Our starting design is a nanobody modelled against endoribonuclease L-PSP from Burkholderiaceae. Its long CDR3 lies across several target loops and the side of a helix, with CDR2 alongside.

Target sequence: MIKRINPNARASQAVRYGDNFVTGGVVAEDMSEDIVGQTKQVLKVVDDLLADADLTKNNLTRIQIWLSDIANFEGMNSVYDKWVDGSEKPVRATVESKLAHPGYLIEIQAFAYTG

Starting nanobody: QVQLQESGGGLVQAGGSLTLSCAVSGLTFSSFSFGWFRQAPGKEREFVAAISRFKGRTYYTDSVKGRFTISRDNAKNTVFLQMNSLKPEDTAVYYCAAAFSLPAILVYLEEEYNYWGQGTQVTVSS

Computed backbone of the complex, before any changes:
Amino acid sequence: MIKRINPNARASQAVRYGDNFVTGGVVAEDMSEDIVGQTKQVLKVVDDLLADADLTKNNLTRIQIWLSDIANFEGMNSVYDKWVDGSEKPVRATVESKLAHPGYLIEIQAFAYTG
Amino acid sequence: QVQLQESGGGLVQAGGSLTLSCAVSGLTFSSFSFGWFRQAPGKEREFVAAISRFKGRTYYTDSVKGRFTISRDNAKNTVFLQMNSLKPEDTAVYYCAAAFSLPAILVYLEEEYNYWGQGTQVTVSS
Repeated sequence: MIKRINPNARASQAVRYGDNFVTGGVVAEDMSEDIVGQTKQVLKVVDDLLADADLTKNNLTRIQIWLSDIANFEGMNSVYDKWVDGSEKPVRATVESKLAHPGYLIEIQAFAYTG
Repeated sequence: QVQLQESGGGLVQAGGSLTLSCAVSGLTFSSFSFGWFRQAPGKEREFVAAISRFKGRTYYTDSVKGRFTISRDNAKNTVFLQMNSLKPEDTAVYYCAAAFSLPAILVYLEEEYNYWGQGTQVTVSS
């Protein structure tokens, strides 16, 4: 059974299918902030989506990160490393890519397992 | 079940004021941004105002700036639209809508909102 979480006319914010959970791509709500600020906003949304599904960071299996500029890798890690500290670590991939608006510095998609 | 229920609509003279309320249940209120849209007879639904979950920032369509104020009360799970200096062209059905993680540049796009109320009629007589 597929459960769609917070769907709009275009997409769902997350989908639960069996024991699997996946978010859509998450970008910052306020793109005027630098990489540190945008990363904090994005990871907060991931936390909120997990919590709404009765999951925690310990359920994460995979994190996909797109950066608009790979030079932001260390700035992103400065936030991410604190965020995962004290929890089980997912697999992670980080790549450079143009995002849907030039003001977005980071986009994250998260994957979790409920079992 | 997510429910958005608008109230406070009615008939008012031009220059008057109304306060619309949107009672929200079935979601974590503090995790959502909210918007007000309106639809006049024979017209497409249009953006009026939004209030972000991020720092409570507000956004308004140009025709209502300075006259309308959107606000939210997290303790009451309620969104408000204070409408002052009402004009006949403000006559419409007003809809409350909720969006999870709504980027600021997308607040005016109705397709980005996840949940919608049934609407409340506002009629401004000249």

Numbering is sequential along each chain, not by an antibody scheme. In CDR2, R53, K55 and R57 form salt bridges with the target's acidic E29, D30, E33 and D48. In CDR3, F100 rests against the helix, I105 meets target M31 and H101, and the end of the loop follows target residues N6 to R10. Every structure here, and every gain, loss or neutral effect, is a computational estimate rather than a measurement. Each step modifies the best design so far, the parent.

We begin with E111T in CDR3. The glutamate forms a salt bridge with target R10 and a backbone hydrogen bond with A9. Predicted binding is essentially unchanged, and the parent stays. Threonine keeps that backbone bond and adds one to target N8, while both salt bridges to R10, including binder E112's, disappear. They seem dispensable, or at least replaceable.

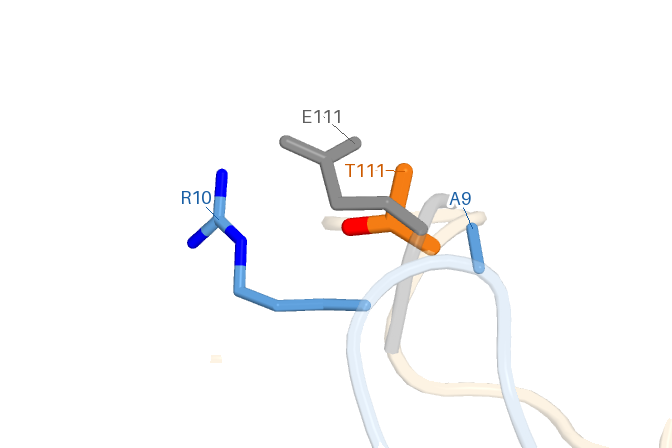
E111T beside target A9 and R10, with the old side chain gray, the new one orange and target residues blue. Here and below, any dashes link polar atoms that lie close in one sampled model; the description keeps to bonds found in a majority of the models.

Next is I105P, where the isoleucine lies against target M31 and H101. Predicted binding is greatly improved, and this becomes the parent. Proline touches the same pair, but the interface shifts: binder S33 and S52 gain hydrogen bonds to target E29, and binder S31 to D48, while salt bridges to E29 and R10 are lost. Proline restricts the backbone, so it may hold CDR3 in a shape that seats better.

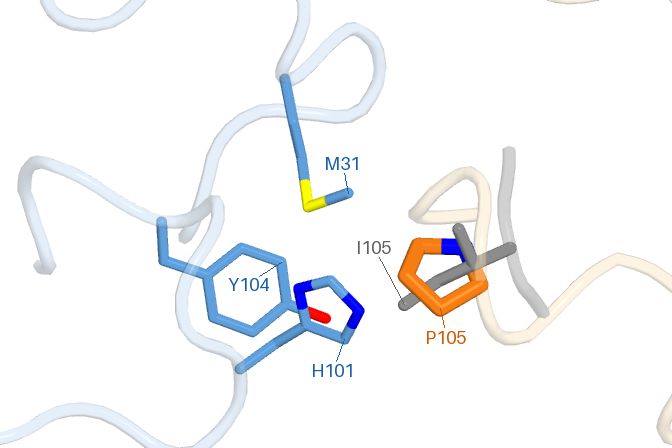
I105P with target M31, H101 and Y104.

S101L replaces a CDR3 serine that only grazes target Q13 and E29. The substitution is computed to be favorable, and we carry it forward. Leucine reaches target V26, probably covering nonpolar surface that serine leaves open.

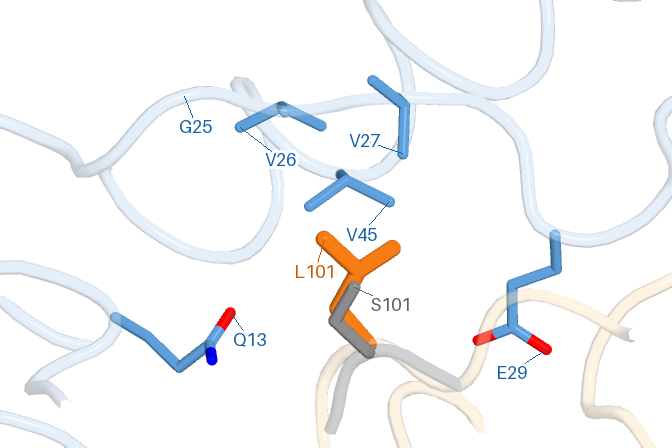
S101L among target Q13, V26, V27, E29 and V45.

Now F32Y comes with L101S. In CDR1, F32 brushes target N6, while L101 sits against V26. Predicted binding is weaker, so neither is kept. The tyrosine hydrogen-bonds to N6, but binder Y115 loses its own bond there, and serine gives up V26. Losing leucine is a plausible cause, given the previous step, though the tyrosine's share is unknown.

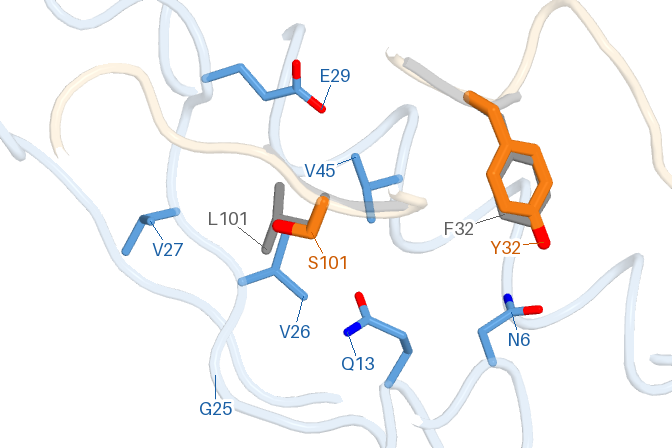
L101S and F32Y with target residues including N6, Q13, V26 and E29.

The next step pairs S52R with F100Q. In CDR2, S52 hydrogen-bonds to target E29, and F100 nestles among N6, Q13, V45, D48 and L49. The pair is predicted to be severely damaging and is dropped. The model finds no reliable placement for the nanobody, so there are no new contacts to read. Crowding near E29 or loss of the aromatic ring could be responsible.

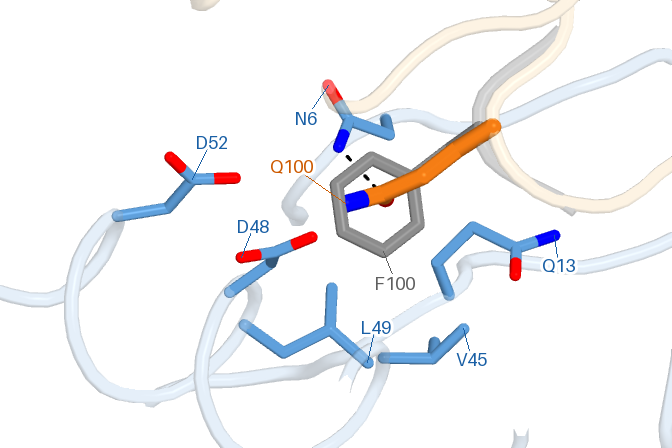
F100Q with target N6, Q13, V45, D48, L49 and D52.

E112Q neutralizes a CDR3 glutamate that makes only glancing contact with target N8 and R10. Predicted binding is stronger, giving a new parent. Q112 makes a backbone hydrogen bond with N8, so removing the charge may help this stretch settle against the target loop.

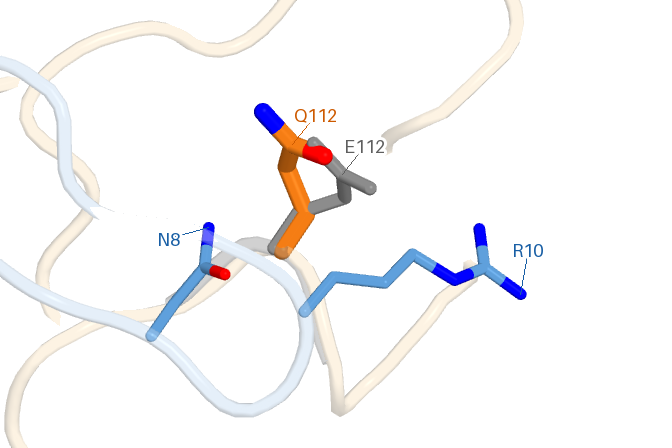
E112Q beside target N8 and R10.

In CDR2 we take F54P with Y59I. F54 lies across target E29, Q41, K44 and V45, whereas Y59 scarcely reaches E29. Predicted binding is sharply reduced, and the parent stands. Neither new residue holds a lasting contact, and binder S31 and S52 lose their hydrogen bonds, though a few contacts appear elsewhere. Removing the broad ring at 54 is a likely cause, but it is not isolated.

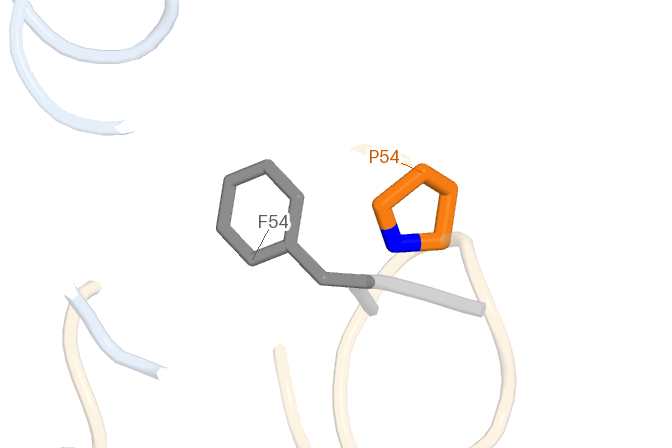
F54P, with the old binder laid onto the new pose and no target residue near enough to draw.

F54L and A104L change that same ring and a CDR3 alanine whose backbone bonds to that of target E29. Together they are computed to be strongly unfavorable and are discarded. L104 preserves the backbone bond, but L54 retains only Q41 of the ring's four partners, and binder S31 and S52 again lose their bonds. Leucine may cover too little of the helix, or added bulk at 104 may shift the pose.

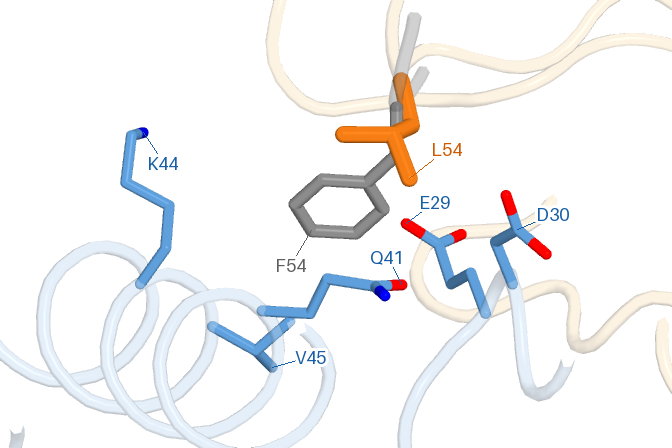
F54L with target E29, D30, Q41, K44 and V45.

P105F replaces the proline, which in this parent touches target M31, H101 and Y104. Predicted binding is reduced, so proline stays. Phenylalanine meets all three, yet binder L101 comes away from V26 and P103 from V27. With proline ahead of both isoleucine and phenylalanine, loop shape seems to matter more here than hydrophobic bulk.

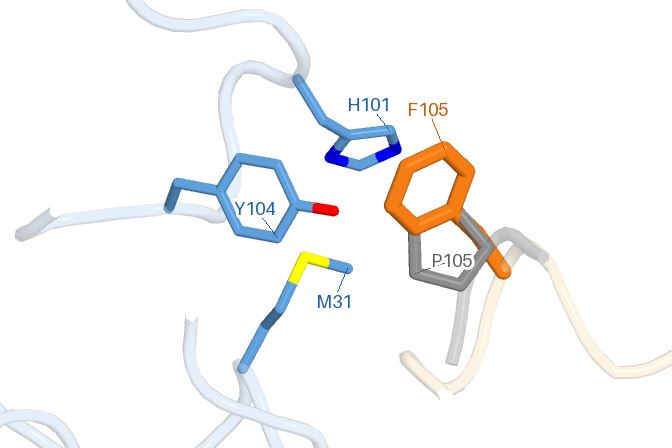
P105F against target M31, H101 and Y104.

At the end of CDR3, Y115K removes a tyrosine that hydrogen-bonds to target N6. It is predicted to be tolerated, with no clear gain, and the parent is retained. Lysine finds no steady partner, suggesting that this bond contributes little.

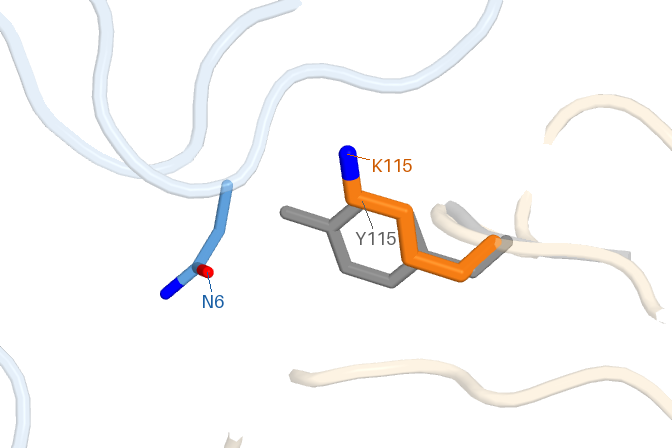
Y115K near target N6.

L102F alters a CDR3 residue that makes a backbone hydrogen bond with target E29. Predicted binding is much weaker, and we keep leucine. Phenylalanine leans on E29 in place of that bond, and binder P105 loses touch with target Y104. The ring probably displaces the loop.

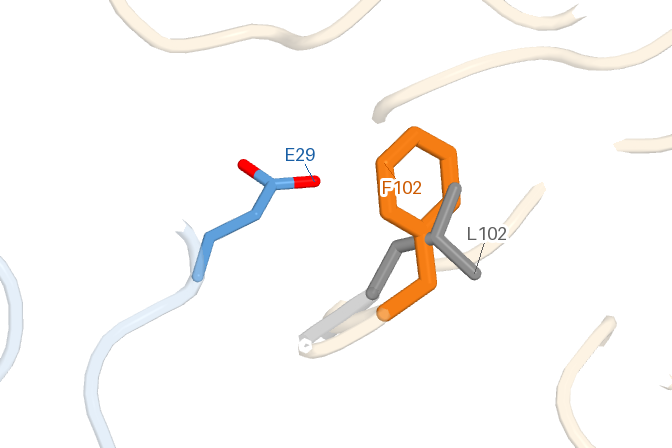
L102F beside target E29.

Next door, P103R replaces a proline resting against target V27 and Y104. This is computed to be highly unfavorable and is not carried forward. Arginine still touches both, but neighboring binder residues let go: L101 of V26, L102 of E29, and P105 of target H101. This proline, too, appears to organize the loop.

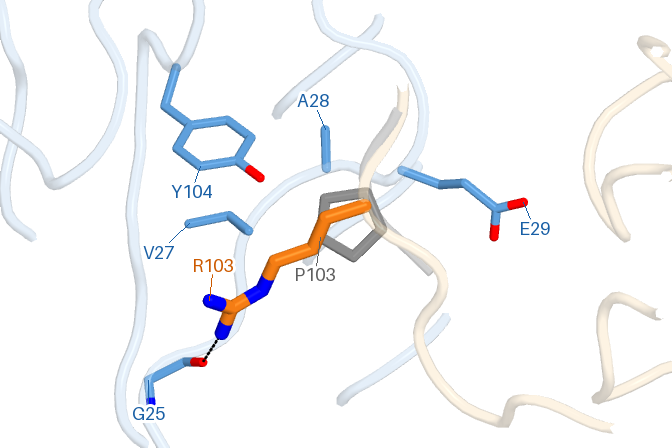
P103R with target G25, V27, A28, E29 and Y104.

S33N and Y115W change two hydrogen-bonding residues, the CDR1 serine at target E29 and the tyrosine at N6. Predicted binding is greatly reduced, leaving the parent in place. Asparagine still bonds to E29, but binder S52 no longer does, L101 leaves V26, and tryptophan only skims N6. Since position 115 tolerates lysine, disturbance around E29 is plausible, although tryptophan's bulk could also contribute.

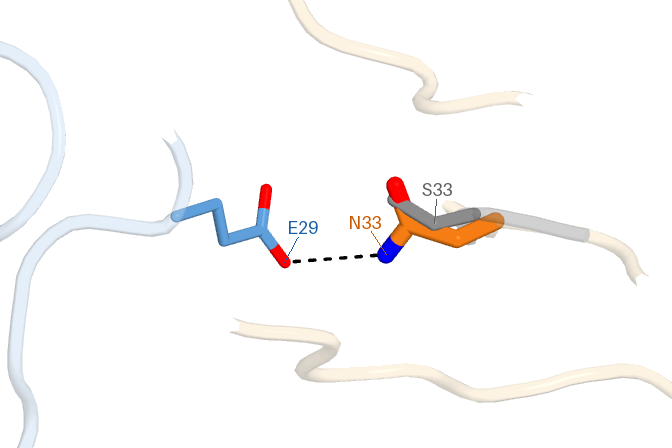
S33N beside target E29.

Then come S52T and Y59F, at the serine that bonds to target E29 and the tyrosine at its fringe. The pair is predicted to be damaging and is set aside. Threonine hardly reaches E29, and phenylalanine has no stable contact. The lost hydrogen bond may explain this, but the two effects are not separated.

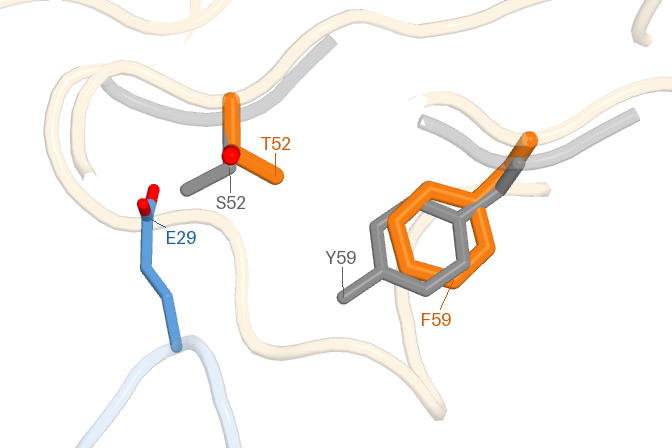
S52T and Y59F around target E29.

S31H and F100Y both face the helix. Binder S31 hydrogen-bonds to target D48, and F100 contacts N6, Q13, V45, D48 and L49. This combination is predicted to be advantageous and becomes the parent. Histidine rests against D48 and bonds to target D52. Tyrosine keeps most of the ring's contacts and adds hydrogen bonds to D52 and the backbone of D48 and L49. These polar links probably help, though neither substitution can take the credit alone.

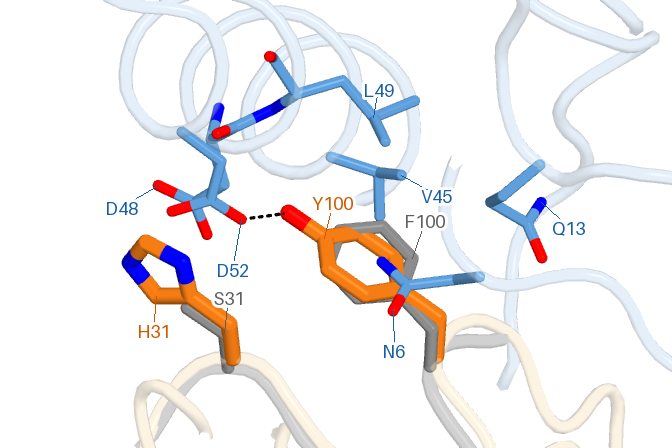
F100Y and S31H with target N6, Q13, V45, D48, L49 and D52.

Y113W enlarges a CDR3 residue that just brushes target N8. Predicted binding is weaker, and tyrosine stays. Tryptophan makes no closer contact, while binder L101 loses target V27 and F32 gains N6. These contacts offer no clear explanation.

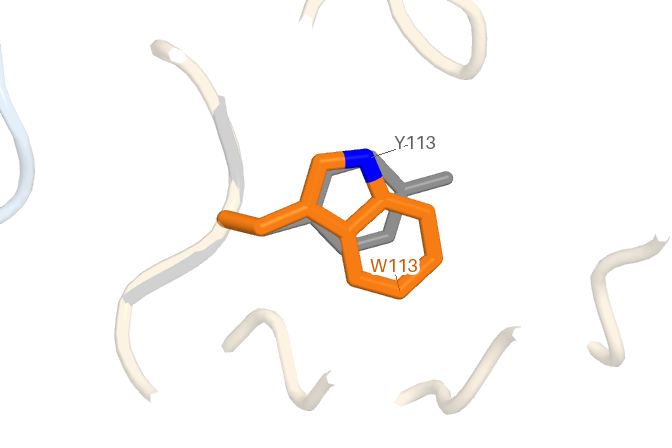
Y113W, with no target residue near enough to draw.

The best design overall carries S31H, F100Y, S101L, I105P and E112Q. Its predicted binding is far stronger than the starting design's, and its interface is modelled with confidence.

Final nanobody: QVQLQESGGGLVQAGGSLTLSCAVSGLTFSHFSFGWFRQAPGKEREFVAAISRFKGRTYYTDSVKGRFTISRDNAKNTVFLQMNSLKPEDTAVYYCAAAYLLPAPLVYLEEQYNYWGQGTQVTVSS

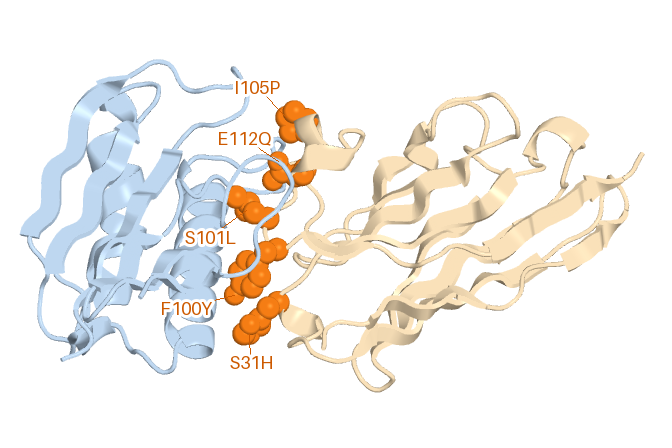
The final complex, with the target pale blue, the binder pale orange and side chains that differ from the start as orange spheres.

So what does this target want? The predictions favor a firmly shaped, largely nonpolar CDR3: leucine at 101 over target V26 and V27, prolines at 103 and 105, and L102 and A104 making backbone hydrogen bonds with target E29. Small serines at binder positions 33 and 52 hold that same glutamate. Along the helix, they favor aromatic rings at 54 and 100, with Y100 and H31 together reaching target D52. Neutral glutamine is preferred to glutamate at 112. The basic CDR2 residues complement the target's acidic surface, though no step tests them.

Positions 111 and 115 show some latitude. What the predictions advise against is extra bulk at 102 or 113, replacing either proline, and combinations that crowd the serines around target E29 or strip the rings from the helix.